# Designing a minibinder for a DUF211 protein

The target is a DUF211 domain-containing protein from Nitrososphaerota.

Target sequence: MPEGSKIAISKIVFDILKPHIPPLVDFVTEIASVSGLEKVDATIVEVDADTDTVKLVVEGNDINLEKLKEVIKKTGAVIHSIDQVVAVKR

Starting binder, the initial baseline: RPPRRYRADELRRLLGGLPGIDQKALRQLTRAPLNPDGDEVTFNFKDAVDLSARFIELAAAAIIAAQ

Co-folded model of the target and the binder:
């Protein structure tokens, strides 16, 4: 890749529907294994009979959105929406 | 100088003609991007599910170039 400016994603906010299992800490640990993430912040905002609604904030230098979606789905969670994305020219 | 805030219709006009731009994602933008140092864009969406990295790249590059 030639050196020069490019657009990188630095922050994403997801609205997540997570099954009660795995526990939140294991969910976060799996997501944090994605390379390039510097911070993973997950908060349960609502608990229903079958699911937890989770606000997931990820930050990093150059986030791979497609890999992150793949890992989230692998945990059994569903992405309800992507609410915010921050992009930076570097 | 304060960051520029775009109305949603201004963004749709700026971005709507870009080749390959995802028109569904464009309609889902709810707030104007903030650009505090000229190189950063914040996108806020409503009901966006299938948002792609390609949309973000094209949109951010165009907004920054228009500054």
């Amino acid at each position: 890749m030639p050196e020069g400016s490019k657009i990188a994603i630095s922050k994403i906010v997801f609205d997540i529907l997570k099954p009660h299992i795995p526990p939140l800490v294991d969910f976060v640990t799996e997501i944090a294994s994605v390379s390039g993430l510097e911070k993973v912040d997950a908060t349960i905002v609502e608990v229903d009979a079958d699911t937890d609604t989770v606000k997931l904030v990820v930050e990093g230098n150059d986030i791979n959105l497609e890999k992150l979606k793949e890992v989230i789905k692998k945990t059994g969670a569903v992405i309800h929406s992507i609410d915010q994305v921050v992009a930076v020219k570097r | 100088r304060p960051p520029r805030r775009y109305r949603a219709d201004e963004l749709r006009r700026l971005l709507g003609g870009l080749p390959g731009i995802d028109q569904k994602a464009l309609r889902q933008l709810t707030r104007a991007p903030l650009n505090p140092d000229g190189d950063e864009v914040t996108f806020n969406f409503k009901d966006a599910v299938d948002l792609s990295a390609r949309f973000i790249e094209l949109a951010a590059a165009a907004i920054i170039a228009a500054q």

All structures and binding outcomes here are computed rather than measured.

## Trial 1

Problem: With N44H, L51M and S52Y, would the binder hold the target more firmly?

Solution: No, its predicted hold is far weaker, and the baseline stays. In the baseline, strand residue Asn44 hydrogen-bonds to target Gln84, while loop residue Leu51 rests against target Ile82. The variant cannot be placed reliably, so crowding from a bulky tyrosine replacing binder Ser52 is only one possible cause.

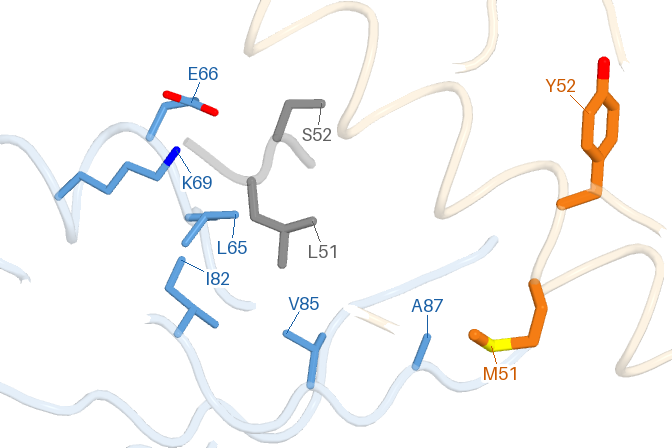
L51M and S52Y overlaid on the baseline pose, with old side chains gray, new ones orange, and target residues including Leu65, Glu66, Lys69 and Ile82 blue. In every panel, a dashed line is a polar contact in that particular model; the text follows the consensus of the predictions, so the two can differ.

## Trial 2

Problem: Does the D39Y, F43Y, A53I variant outperform the baseline at binding?

Solution: No, it is predicted to underperform badly and is dropped. Binder Asp39 and Phe43 originally form backbone hydrogen bonds with target Lys89 and Val85, and helix residue Ala53 touches target Leu65. Every replacement is larger and might crowd these sites, but no dependable model of the complex shows this.

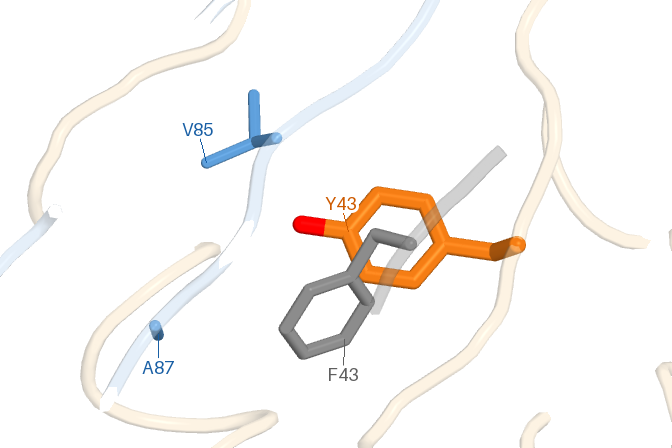
F43Y overlaid on the baseline pose, beside target Val85 and Ala87.

## Trial 3

Problem: Rank F43M, N44F and A53S together against the baseline: which binds more strongly?

Solution: The variant is predicted to be stronger and becomes the baseline. On the binder's strand, Met43 keeps the backbone bond to target Val85, and Phe44 lies against target Gln84 where asparagine made a hydrogen bond. In the helix, Ser53 trades alanine's contact with target Leu65 for backbone and side-chain hydrogen bonds to target Glu66. A hydroxyl suits that carboxylate, though no single change can take the credit.

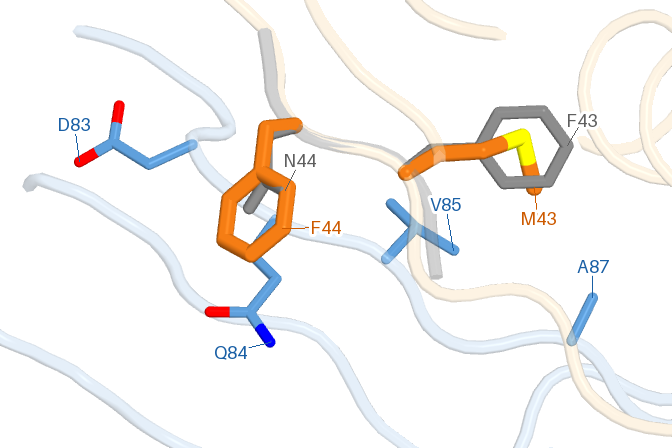
F43M and N44F with target Asp83, Gln84, Val85 and Ala87.

## Trial 4

Problem: What do D39W, V41R and A48N do to affinity?

Solution: They sharply reduce predicted affinity and are discarded. Binder Asp39, Val41 and Ala48 normally pair with the backbone of target Lys89, Ala87 and Ile82. Added bulk or charge could disturb this pairing, although the variant's placement is too uncertain to tell.

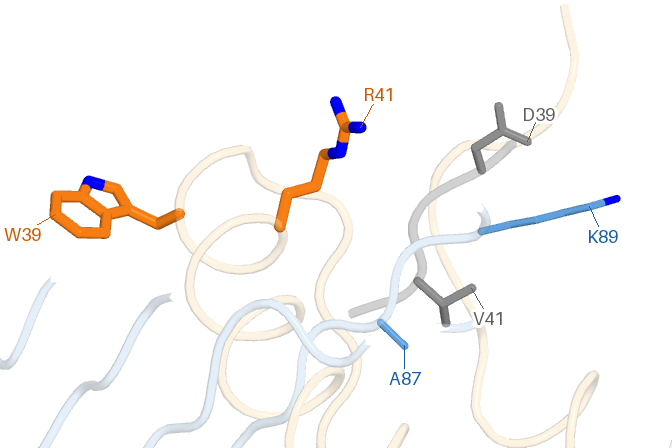
V41R and D39W superimposed on the baseline pose, near target Ala87 and Lys89.

## Trial 5

Problem: Would E40Q, V41Y and F45L give the binder a firmer grip?

Solution: No, the modelled grip is much weaker, so the baseline stands. Along the binder's strand, Gln40 still touches target Val86 and Val88, and Tyr41 keeps the backbone bond to target Ala87. Leu45 stays bonded to target Asp83, but its packing shifts from target Val85 to Gln84. These modest differences do not explain so large a loss.

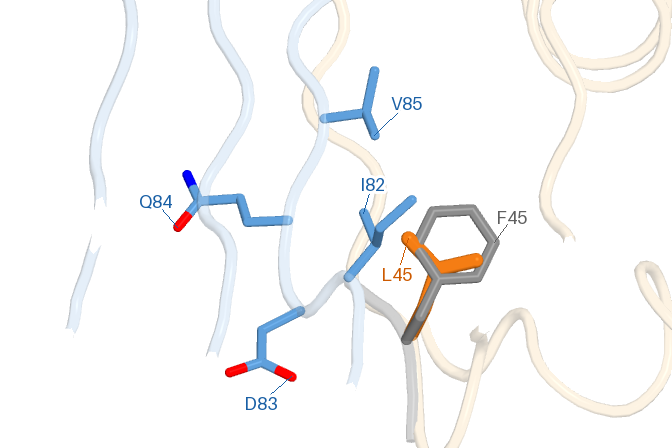
F45L with target Ile82, Asp83, Gln84 and Val85.

## Trial 6

Problem: Does a binder carrying M43F, V49M and D50E outperform the baseline?

Solution: No, it is predicted to bind less well and is set aside. Binder position 43 retains its backbone bond to target Val85, and loop positions 49 and 50 still only graze the target. Binder Ser53 even gains contact with target Leu65, so the contacts leave the decline unexplained.

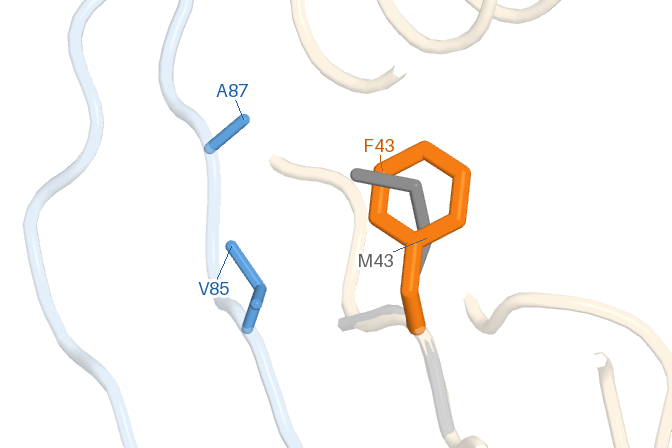
M43F beside target Val85 and Ala87.

## Trial 7

Problem: Which binds more strongly, the baseline or its T42N, F44L, D50E variant?

Solution: The baseline is predicted to be far stronger and remains. Its Thr42 lies against target Gln84 and Val86, and its Phe44 also covers Gln84. The variant has no trustworthy pose, but losing a strand-favoring threonine and a broad aromatic ring could weaken this patch. The loop change D50E may also contribute.

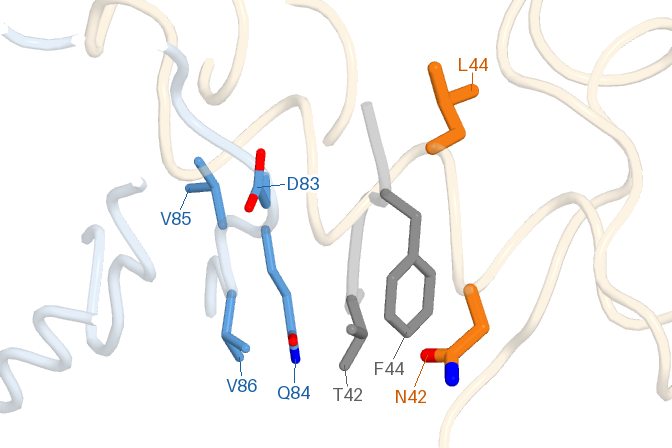
T42N and F44L laid over the baseline pose, with target Asp83 through Val86.

## Trial 8

Problem: How do F44L, F45Y and I56V affect affinity?

Solution: Computed affinity falls steeply, and none is kept. In the baseline, Phe44 meets target Gln84, Phe45 meets target Asp83 and Val85, and helix residue Ile56 nestles against target Ile9 and Val85. Trimming hydrophobic side chains while adding a hydroxyl may spoil this packing, though the new contacts cannot be established.

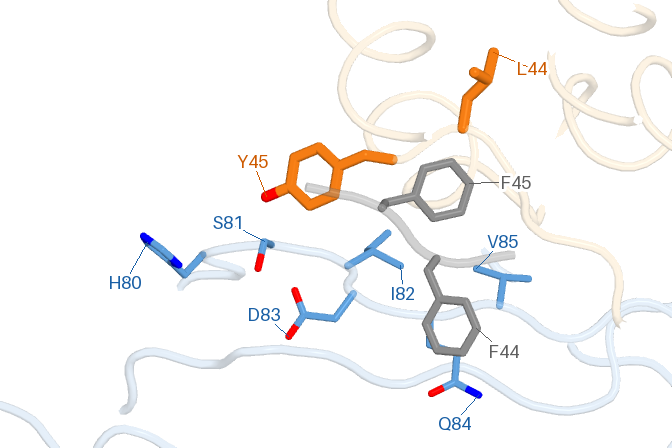
F45Y and F44L overlaid on the baseline pose, along target His80 through Val85.

## Trial 9

Problem: With V41I, L51W and S52H, would the binder hold on more tightly?

Solution: No, it is expected to hold far less tightly, and the baseline is unchanged. Binder Leu51 fits against target Ile82 and bonds through its backbone to target Lys69. Tryptophan may be too large there, but the variant's position is uncertain, and the changes at strand position 41 and loop position 52 could matter too.

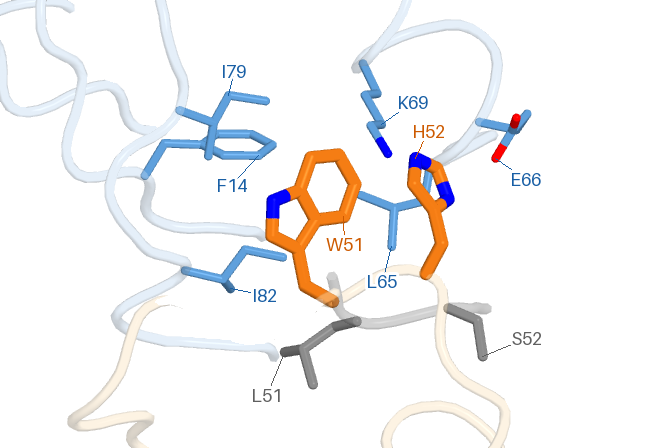
L51W and S52H among target Phe14, Leu65, Glu66, Lys69, Ile79 and Ile82.

## Trial 10

Problem: Does the V41T, M43H, F44Y variant bind better than the baseline?

Solution: No, its predicted binding is far worse, and it is dropped. Binder Val41 and Met43 pair with the backbone of target Ala87 and Val85, while Phe44 contacts target Gln84. Each change adds polarity along a largely nonpolar stretch of the target, a plausible mismatch that remains unconfirmed without a reliable pose.

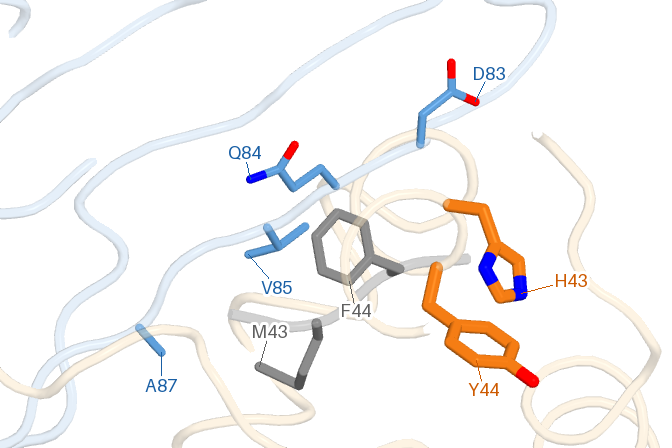
F44Y and M43H superimposed on the baseline pose, with target Asp83, Gln84, Val85 and Ala87.

## Trial 11

Problem: Rank the E40V, M43P, L51M variant against the baseline: which is the stronger binder?

Solution: The baseline leads by a wide predicted margin and is retained. Its Met43 pairs with the backbone of target Val85. Proline lacks an amide hydrogen and distorts strands, making M43P a natural suspect. However, no credible pose emerges, and binder Glu40 and Leu51 also had target contacts to lose.

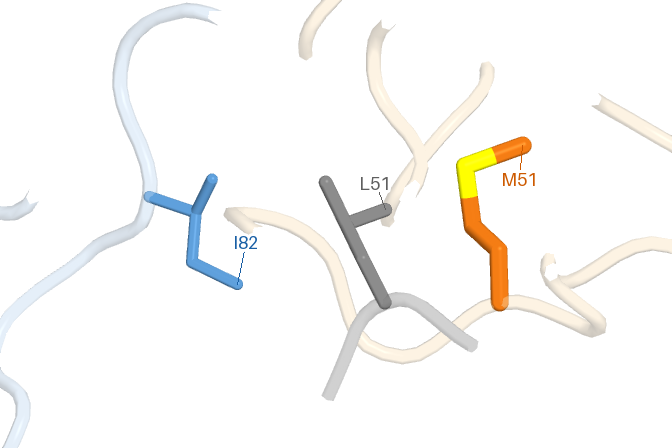
L51M laid over the baseline pose, next to target Ile82.

## Trial 12

Problem: What happens to affinity with E40N, D47S and I64L?

Solution: Predicted affinity drops greatly, so the changes are discarded. Binder Glu40 lies across target Val86 and Val88, helix residue Ile64 touches target Lys89, and loop residue Asp47 makes no lasting contact. The shorter asparagine might cover the valines poorly, but the variant's arrangement is unresolved.

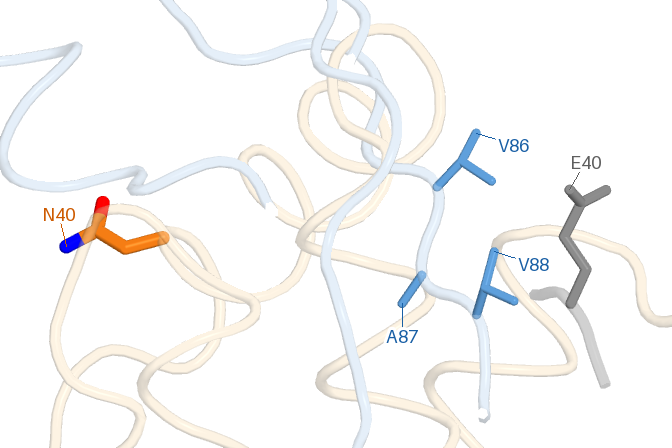
E40N overlaid on the baseline pose, with target Val86, Ala87 and Val88.

## Trial 13

Problem: Would F45L, A48G and L51A make the binder hold more firmly?

Solution: No, it is predicted to hold about as firmly as before, and the baseline stays. Binder Leu45 loses contact with target Val85, and Ala51 no longer reaches target Ile82. Yet the changed positions keep their backbone bonds to target Asp83, Ile82 and Lys69, suggesting that these matter more here than side-chain bulk. F45L is thus unlikely to explain Trial 5 alone.

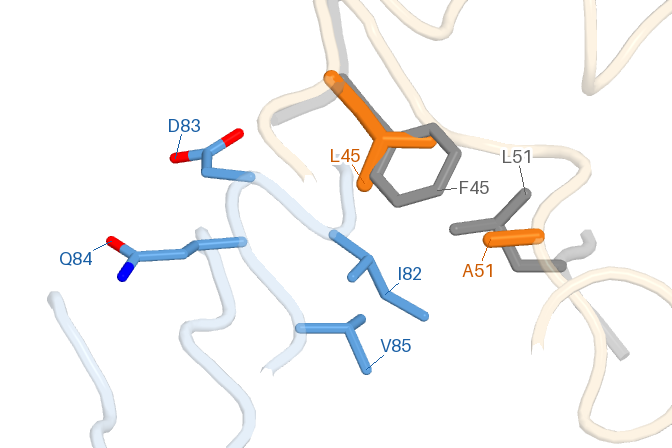
F45L and L51A with target Ile82 through Val85.

## Trial 14

Problem: Does the D39S, E57A, I64F variant outperform the baseline?

Solution: No, its computed binding is much poorer, and it is not kept. In the baseline, Asp39 and Ile64 both meet target Lys89, while helix residue Glu57 leans on target Ile7. Alanine may fall short of Ile7 and phenylalanine may crowd Lys89, but there is no dependable pose to check.

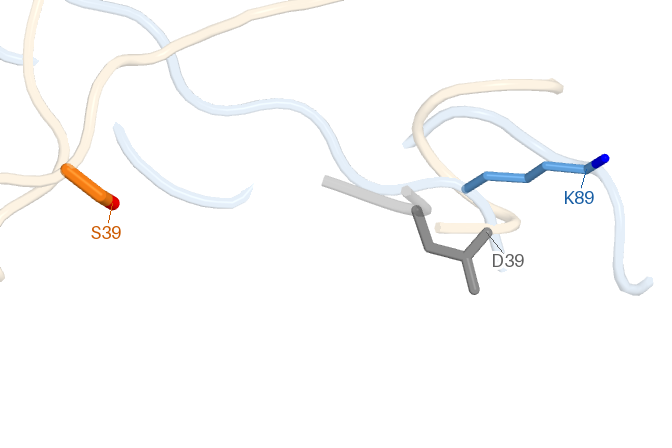
D39S superimposed on the baseline pose, beside target Lys89.

## Trial 15

Problem: Which binds more strongly, the V41M, T42S, A60V variant or the baseline?

Solution: The baseline is predicted to be stronger and stays. Binder Met41 preserves the backbone bond to target Ala87, but Ser42, lacking threonine's methyl group, only brushes target Gln84 and Val86. In the helix, Val60 still touches target Ile7 while neighboring Ala61 loses that contact. Either loss of packing could contribute.

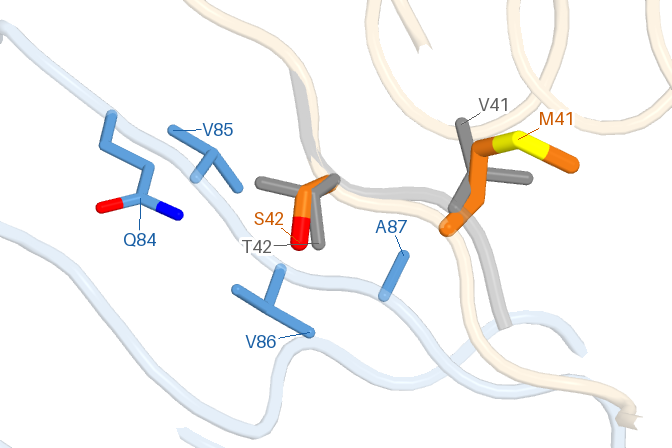
V41M and T42S with target Gln84 through Ala87.

## Trial 16

Problem: What do M43F, V49P and L58Q do to affinity?

Solution: They raise predicted affinity, and the variant becomes the baseline. Binder Phe43 keeps its backbone bond to target Val85 and adds packing against it. Pro49 only skims the target, and helix position 58 has no persistent contact before or after.

Nearby, binder Ala48 gains a backbone hydrogen bond to target Ser81, and Asp50 forms a salt bridge with target Lys69. Binder Phe45 and Ala61 lose packing against target Asp83 and Ile7, respectively. Proline may steady the loop in a favorable shape, but its effect is not isolated. M43F also appeared in the weaker Trial 6 variant, so it does not ensure a gain.

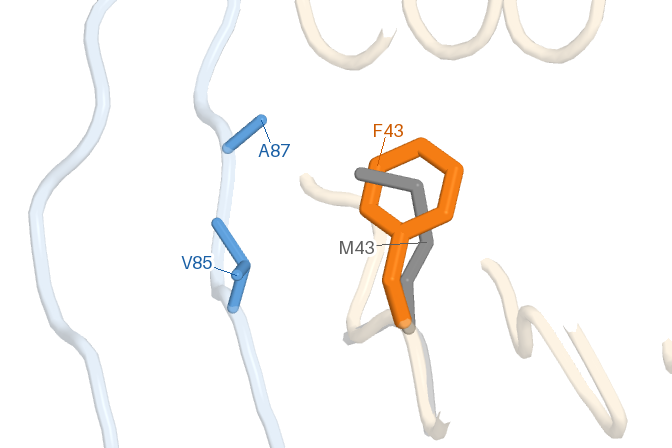
M43F with target Val85 and Ala87.

## The best design

The Trial 16 variant is best overall, with far better predicted binding than the starting binder. It carries N44F, V49P, A53S and L58Q, and position 43 is phenylalanine again.

Final sequence: RPPRRYRADELRRLLGGLPGIDQKALRQLTRAPLNPDGDEVTFFFKDAPDLSSRFIEQAAAAIIAAQ

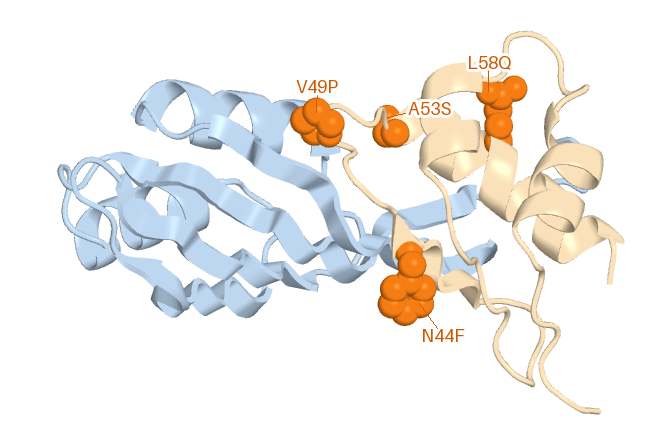
The final complex, with the target pale blue, the binder pale orange, and side chains that differ from the start as orange spheres.

## What this target wants

The predictions favor a binder strand paired with the target's, through backbone bonds from binder positions 39, 41, 43, 45 and 48. Along it, they favor compact Val41, Glu40 and Thr42 covering target Val86, hydrophobic phenylalanine or methionine at 43, and aromatic Phe44 against target Gln84.

In the following loop and helix, the favored combination is rigid Pro49, acidic Asp50 facing target Lys69, and small, polar Ser53 facing target Glu66. Binder Ile56 supplies hydrophobic contact with target Ile9 and Val85, Glu57 and small Ala60 cover target Ile7, and Ile64 meets target Lys89. Smaller side chains at 45, 48 and 51 appear tolerated together.

The predictions argue against proline or histidine at binder position 43, replacing Asp39, Glu40, Val41 or Thr42, and large rings at 51 or 52. Because changes always came in groups, each of these preferences is an inference.